# Side-chain review of a minibinder for a bacterial TIGR04338 family metallohydrolase

Target, a bacterial TIGR04338 family metallohydrolase: MIGADVPRDSQRARVYAAEAFVRTLFDRVTAHGSPTVEFFGTQLTLPPEGRFGSVASVQRYVDDVLALPAVGQNWPTVSPVRVRARRAATAAHYENHGGTGTIAVPDRHTAGWAMRELVVLHEVAHHLCQVPPPHGPEFVATVCTLTELVMGPEVGHVFRVVYAQEGVR

Starting design, a 77-residue minibinder: MRELAEKIERAVESGASAEELKRLLREFLDIMEENGIPEEIHAAKFAARMLQDPDKSNREIAIRFMHPVVEKFEERQ

Predicted complex (target, then binder):
Amino acid sequence: MIGADVPRDSQRARVYAAEAFVRTLFDRVTAHGSPTVEFFGTQLTLPPEGRFGSVASVQRYVDDVLALPAVGQNWPTVSPVRVRARRAATAAHYENHGGTGTIAVPDRHTAGWAMRELVVLHEVAHHLCQVPPPHGPEFVATVCTLTELVMGPEVGHVFRVVYAQEGVR
Amino acid sequence: MRELAEKIERAVESGASAEELKRLLREFLDIMEENGIPEEIHAAKFAARMLQDPDKSNREIAIRFMHPVVEKFEERQ
């Protein structure tokens, strides 16, 4: 009964691979100094990706995202989430302890790079989607909708295409 | 693995035959499948497919994607 019936998180690795490719696409746009990229036969204009130099700035961004009317319309039970530092780690993480969500972000990224908006939105999606497994179809749909609402329709389209290309359902 | 990634990049950029590119990519994937963790293996498979994409822009992105995957793999070894 307890715990034994939780679906396996079988597409976790594919989700992370797909999202790494999306981040590479944004990095290419930055390196070329142009927001325009050709992507699977379509010319897209990508918005600049936000970067955050502190836990406080990530917290403010998360609060702003969760306060968006469109987010509240899509996730009516949305609640605040605390952002905290994660020492000695290289990856952000979402935790849910007793129904209380927390987004933990690495503080070592301040050495030369700020925390990325795309990484933060991945963790916000975990907060918005509590359906197991953590990287199941409901999470994937949440990422696509959230990025579309926050960063625009081209970003949502990119996620949908890259997830499909990696075999993410 | 870094040397193999450089060979793959050169093969893609120079327009090497599909046969030669597939040989290099098979070697790349064999190493990753034998030695990598699941995230590395899936990233390597995605990179290998995208490196063979008919769209030059997609191949260029795939080269940029491949190198960090290889570097993380090498650091873990």

The site centres on a target helix that presents A13, R14, Y16, A17, A18, A20, F21, T24, L25 and R28. The target also contributes a strand and loop from V37 to G41, and a helical patch of V162, Q165 and E166. The binder faces this surface with helix 3, helix 4 and the loop between them.

All structures and binding effects here are computed predictions, not measurements. Each step mutates the current lead, initially the starting design, and is judged against it.

## Helices 3 and 4 against the target's helical surface

Step 1 is F65G, in binder helix 4, where the phenylalanine rests against target A20, F21 and T24. The variant is predicted to bind far worse than the current lead. The model cannot place it reliably, so its contacts are unknown. Glycine removes the whole side chain and tends to destabilize helices, and either effect could contribute.

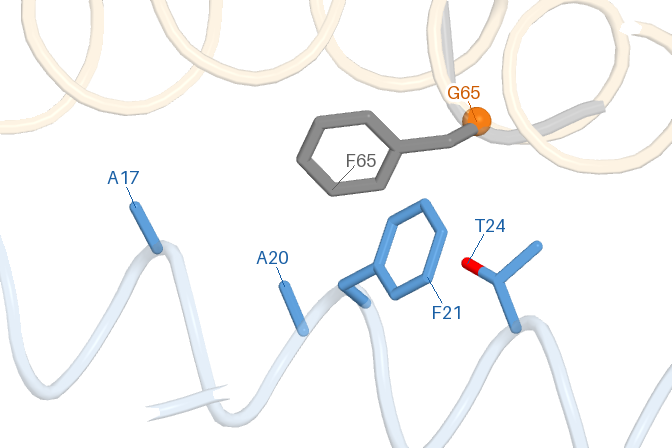
F65G overlaid on the earlier design's pose, with the old side chain gray, the new residue orange, and target A17, A20, F21 and T24 blue. Throughout, dashed lines are the polar contacts of just the one model drawn; a bond that most other predictions lack is treated as absent in the text.

Step 2, F65I, offers the same target patch an aliphatic side chain in place of the ring. Relative to the current lead, it greatly weakens the predicted association. No dependable binding geometry emerges. Hydrophobicity alone seems insufficient here, perhaps because isoleucine lacks the ring's reach and flat face.

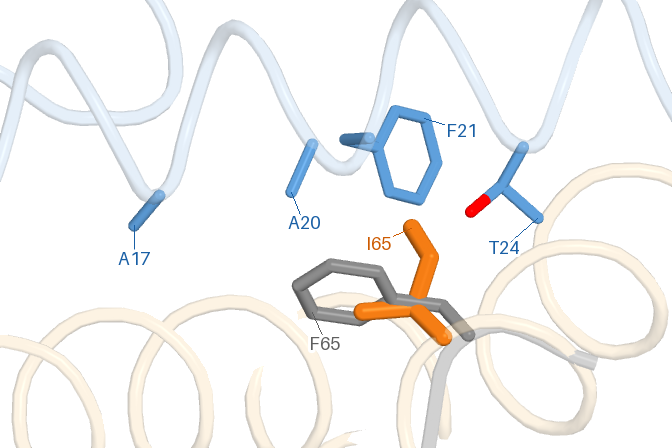
F65I overlaid on the earlier pose, beside target A17, A20, F21 and T24.

Step 3, R49Y, replaces a helix 3 arginine that hydrogen bonds to target Q165, including its backbone. The variant is modelled as a much worse binder than the current lead, and its placement is uncertain. Tyrosine can donate a hydrogen bond, but its rigid, neutral ring probably cannot reproduce the geometry of a long, flexible arginine.

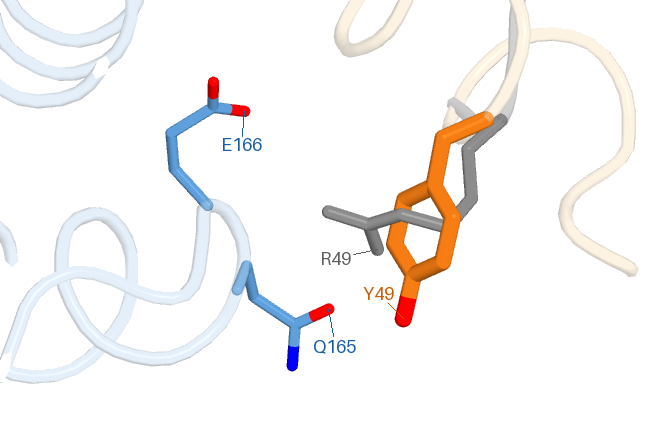
R49Y overlaid on the earlier pose, beside target Q165 and E166.

Step 4, F65T, puts a small polar residue where the binder's ring meets target A20, F21 and T24. This is expected to make a far looser binder than the current lead. The bound arrangement is unresolved, but threonine would plausibly leave much of the patch uncovered, and its branching is a poor fit for helices.

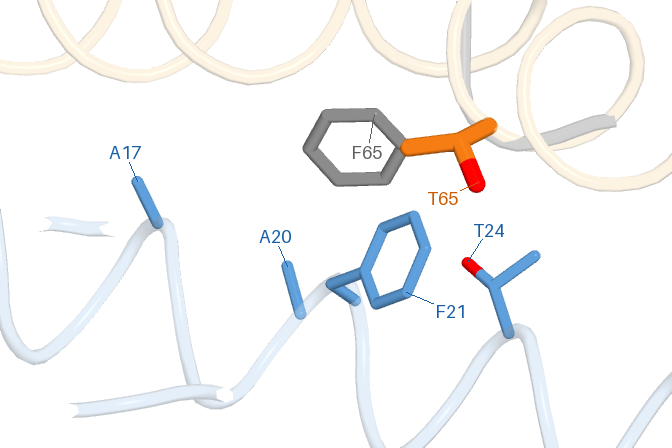
F65T overlaid on the earlier pose, with target A17, A20, F21 and T24.

Step 5, R49H, exchanges the arginine bonded to target Q165 for histidine. The variant's computed binding underperforms the current lead, though less severely than with tyrosine. Its contacts cannot be assigned with confidence. Both replacements are shorter than arginine and largely neutral, which suggests that reach, charge or both matter here.

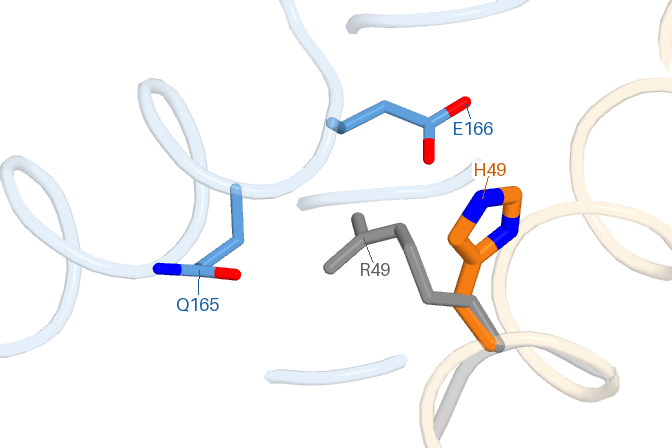
R49H overlaid on the earlier pose, with target Q165 and E166.

## Between the target's central helix and its strand

Step 6, S57A, removes a helix 4 hydroxyl from a residue that hydrogen bonds to target R28 and the backbone of target E38. With this mutation, the binder is predicted to bind about as before. Alanine loses those bonds but sits against E38, so they seem either to add little or to be offset by packing. The current lead keeps serine.

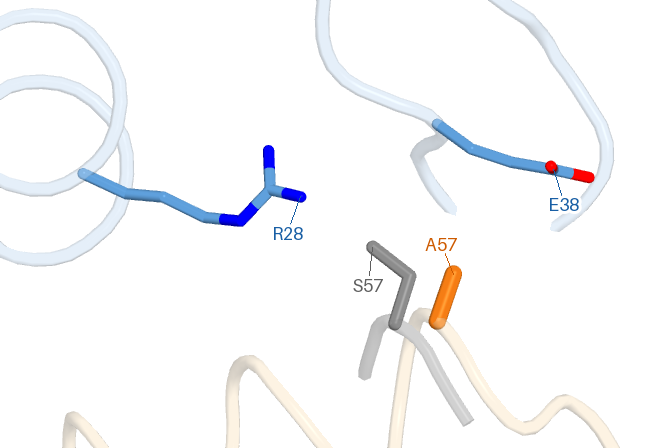
S57A beside target R28 and E38.

Step 7, I61F, changes a helix 4 isoleucine nestled among target F21, L25 and R28. Relative to the current lead, the modelled association is much weaker. The variant has no trustworthy docked position. A likely explanation is that the larger ring crowds a space that isoleucine already fills.

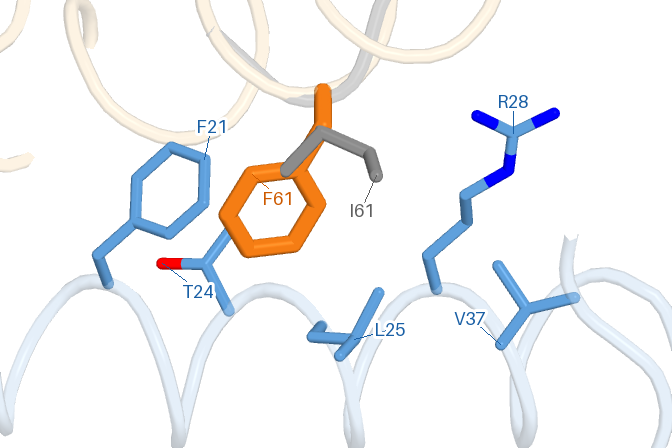
I61F overlaid on the earlier pose, among target F21, T24, L25, R28 and V37.

Step 8, I61Q, substitutes a polar amide for the same isoleucine against target F21, L25 and R28. The variant is predicted to be a worse binder than the current lead, by a smaller margin than I61F. Its pose is also uncertain. Flexible glutamine may fit more easily than a ring while still paying a price for burying polar atoms.

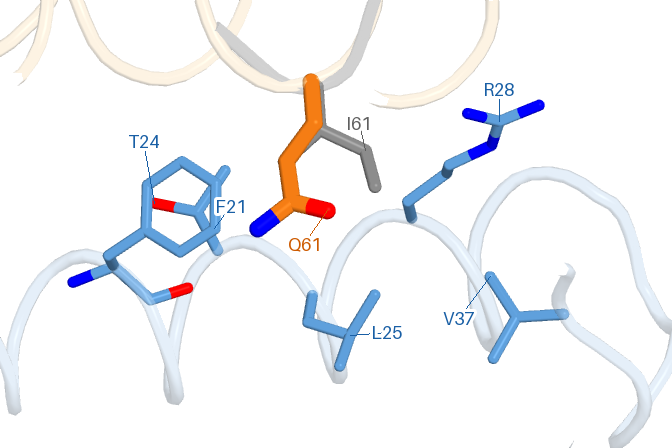
I61Q overlaid on the earlier pose, among target F21, T24, L25, R28 and V37.

Step 9, M50T, shortens the helix 3 methionine that touches target F21 and F40. The expected result is a far looser binder than the current lead. The model settles on no reliable complex. Methionine bridges aromatic rings from the target's helix and loop, a gap that threonine is probably too short and polar to fill.

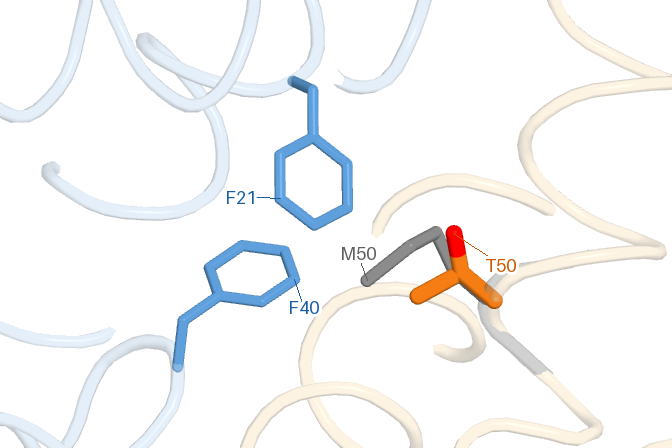
M50T overlaid on the earlier pose, beside target F21 and F40.

Step 10, F65E, introduces a negative charge where the binder's phenylalanine covers target A20, F21 and T24. Its predicted binding falls short of the current lead, and no clear pose is available. A carboxylate presumably suits this mostly nonpolar patch poorly. The loss is milder than with glycine, isoleucine or threonine, a difference the available contacts do not explain.

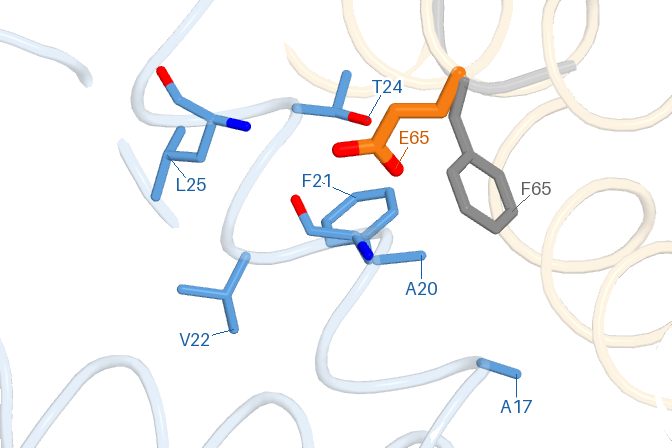
F65E overlaid on the earlier pose, with target A17, A20, F21, V22, T24 and L25.

## Around target R28 and F21

Step 11, R64L, replaces a helix 4 arginine lying against target T24 and R28. With leucine, the binder is predicted to engage the target more readily, and the variant becomes the current lead. Binder L64 still touches R28 but no longer T24. The gain plausibly comes from removing a positive charge beside the target's arginine while keeping nonpolar contact with it.

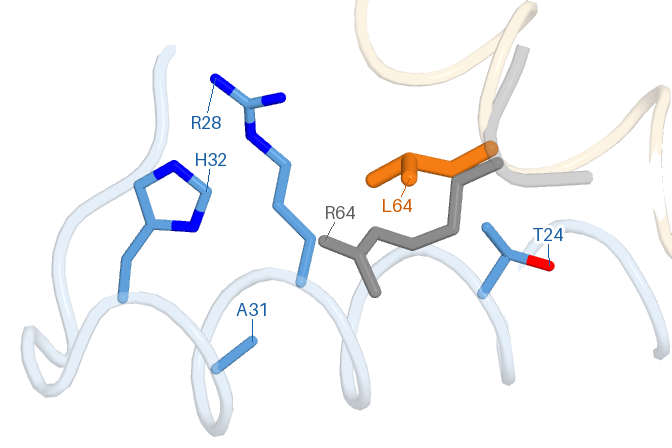
R64L near target T24, R28, A31 and H32.

Step 12, F46L, is made on the R64L design and trims a helix 3 ring that contacts target F21, V162, Q165 and E166. The prediction is that this variant binds better, so the current lead becomes F46L/R64L. Leucine keeps F21 and E166 and gives up V162 and Q165. The contacts alone do not explain the gain, although a smaller side chain may let the helix seat more comfortably.

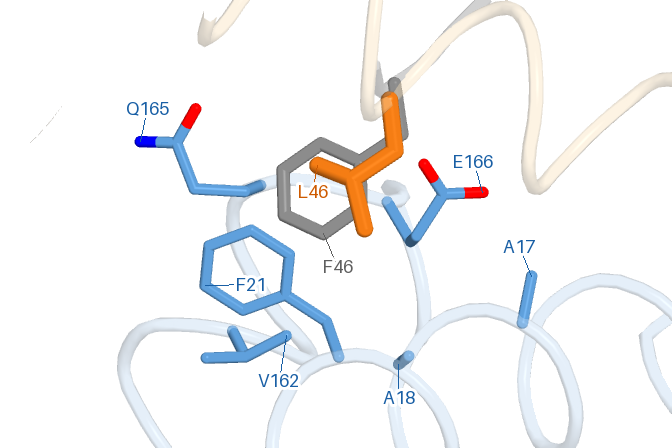
F46L among target A17, A18, F21, V162, Q165 and E166.

Step 13, L64K, puts lysine in place of the binder leucine that leans on target R28. Relative to the current lead, it weakens the computed association, and leucine stays. Lysine also touches R28, so the difference probably lies in charge. Both cationic residues tried here rank below leucine, consistent with repulsion from the target's arginine.

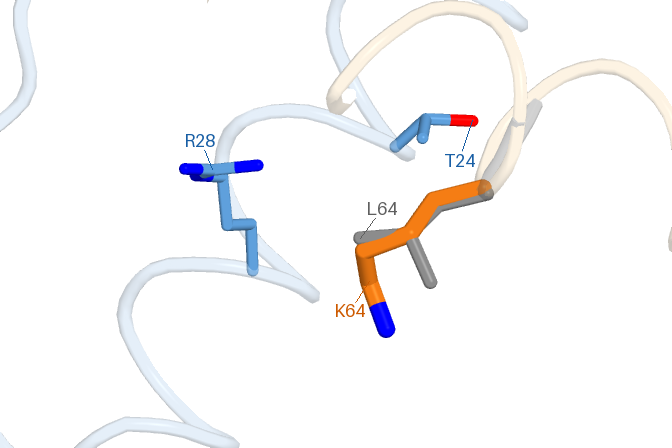
L64K beside target T24 and R28.

## The target's F40 loop and the neighbouring helix face

Step 14, D55H, alters a binder loop aspartate that sits close to the similarly charged target E38. This is expected to make a tighter binder, and F46L/D55H/R64L becomes the current lead. Histidine lies against target F40 and G41. Relief of repulsion and the added packing could both help, and this single substitution cannot separate them.

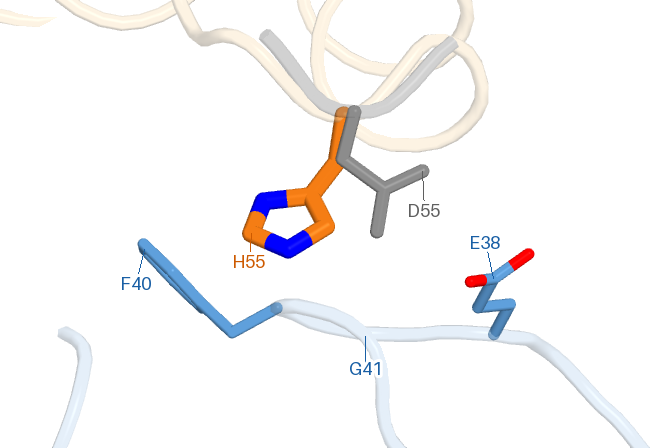
D55H near target E38, F40 and G41.

Step 15, N58Y, enlarges a helix 4 asparagine that, in the current lead, touches target F40 and hydrogen bonds to its backbone. The variant's predicted binding falls far below the current lead, so asparagine is retained. Tyrosine contacts target F39 and F40 but loses the backbone bond. Elsewhere, binder E39 gains contact with target A13, binder H42 forms a hydrogen bond to target E166, and binder L46 parts from E166. These shifts suggest that the bulky ring nudges the binder into a less favorable seating.

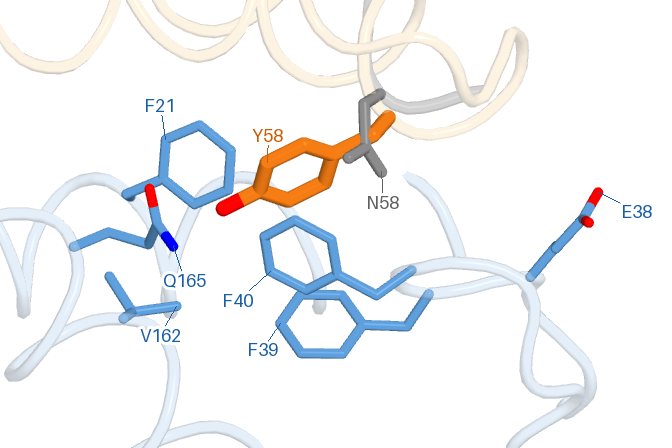
N58Y with target F21, E38, F39, F40, V162 and Q165.

Step 16, F65A, reduces the binder's ring over target A20, F21 and T24 to a methyl group. The binder is now predicted to bind much less readily, and the current lead is unchanged. Alanine still touches F21 and T24 but loses A20, while binder L46 picks up target Q165. A methyl group probably buries too little surface to replace the ring, even where contact persists.

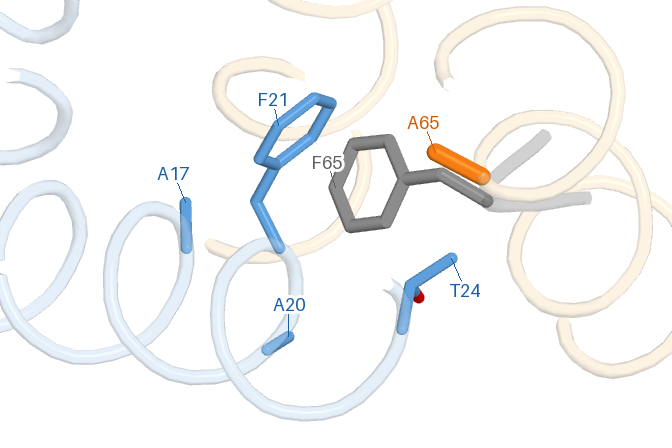
F65A beside target A17, A20, F21 and T24.

## The interface as a whole

The best design in the series is F46L/D55H/R64L, which is predicted to bind far better than the starting design and has a confidently modelled interface.

Its sequence: MRELAEKIERAVESGASAEELKRLLREFLDIMEENGIPEEIHAAKLAARMLQDPHKSNREIAILFMHPVVEKFEERQ

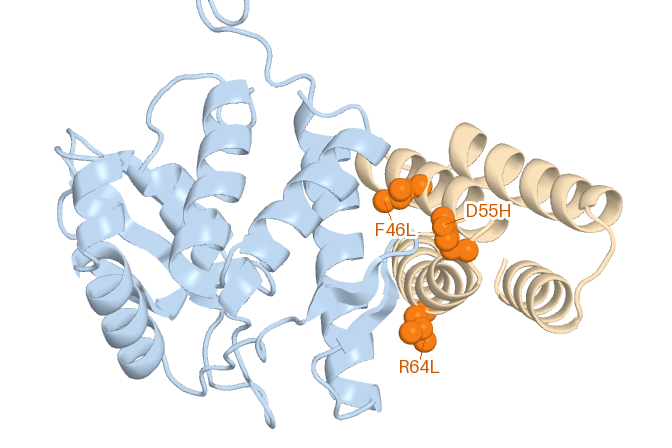
The final complex, with the target pale blue, the binder pale orange and the side chains changed by F46L/D55H/R64L as orange spheres.

The predictions favor a closely fitted hydrophobic cluster around target F21, built from binder L46, M50, I61 and F65. Position 65 prefers phenylalanine to every smaller, aliphatic or polar replacement tried. Position 50 favors long, nonpolar methionine over threonine, and position 61 favors isoleucine over a ring or an amide. At position 46, leucine does better than phenylalanine, so extra bulk is no general advantage.

Around that cluster, the predictions favor binder R49, which in the final model bonds to the backbone of target Q165 and forms a salt bridge with target E166. They also favor compact N58 in the binder, bonded to the backbone of target F40. Binder position 57 tolerates serine or alanine. Binder E39, H42 and E60 also touch the target, E60 through a salt bridge with target R28, but their importance is untested.

At the edges, the modelled preference is for leucine at binder position 64 and histidine at 55. The features to avoid are positive charge beside target R28, negative charge at position 55 near target E38, aromatic rings at binder positions 49, 58 and 61, and shortened side chains at 50 and 65.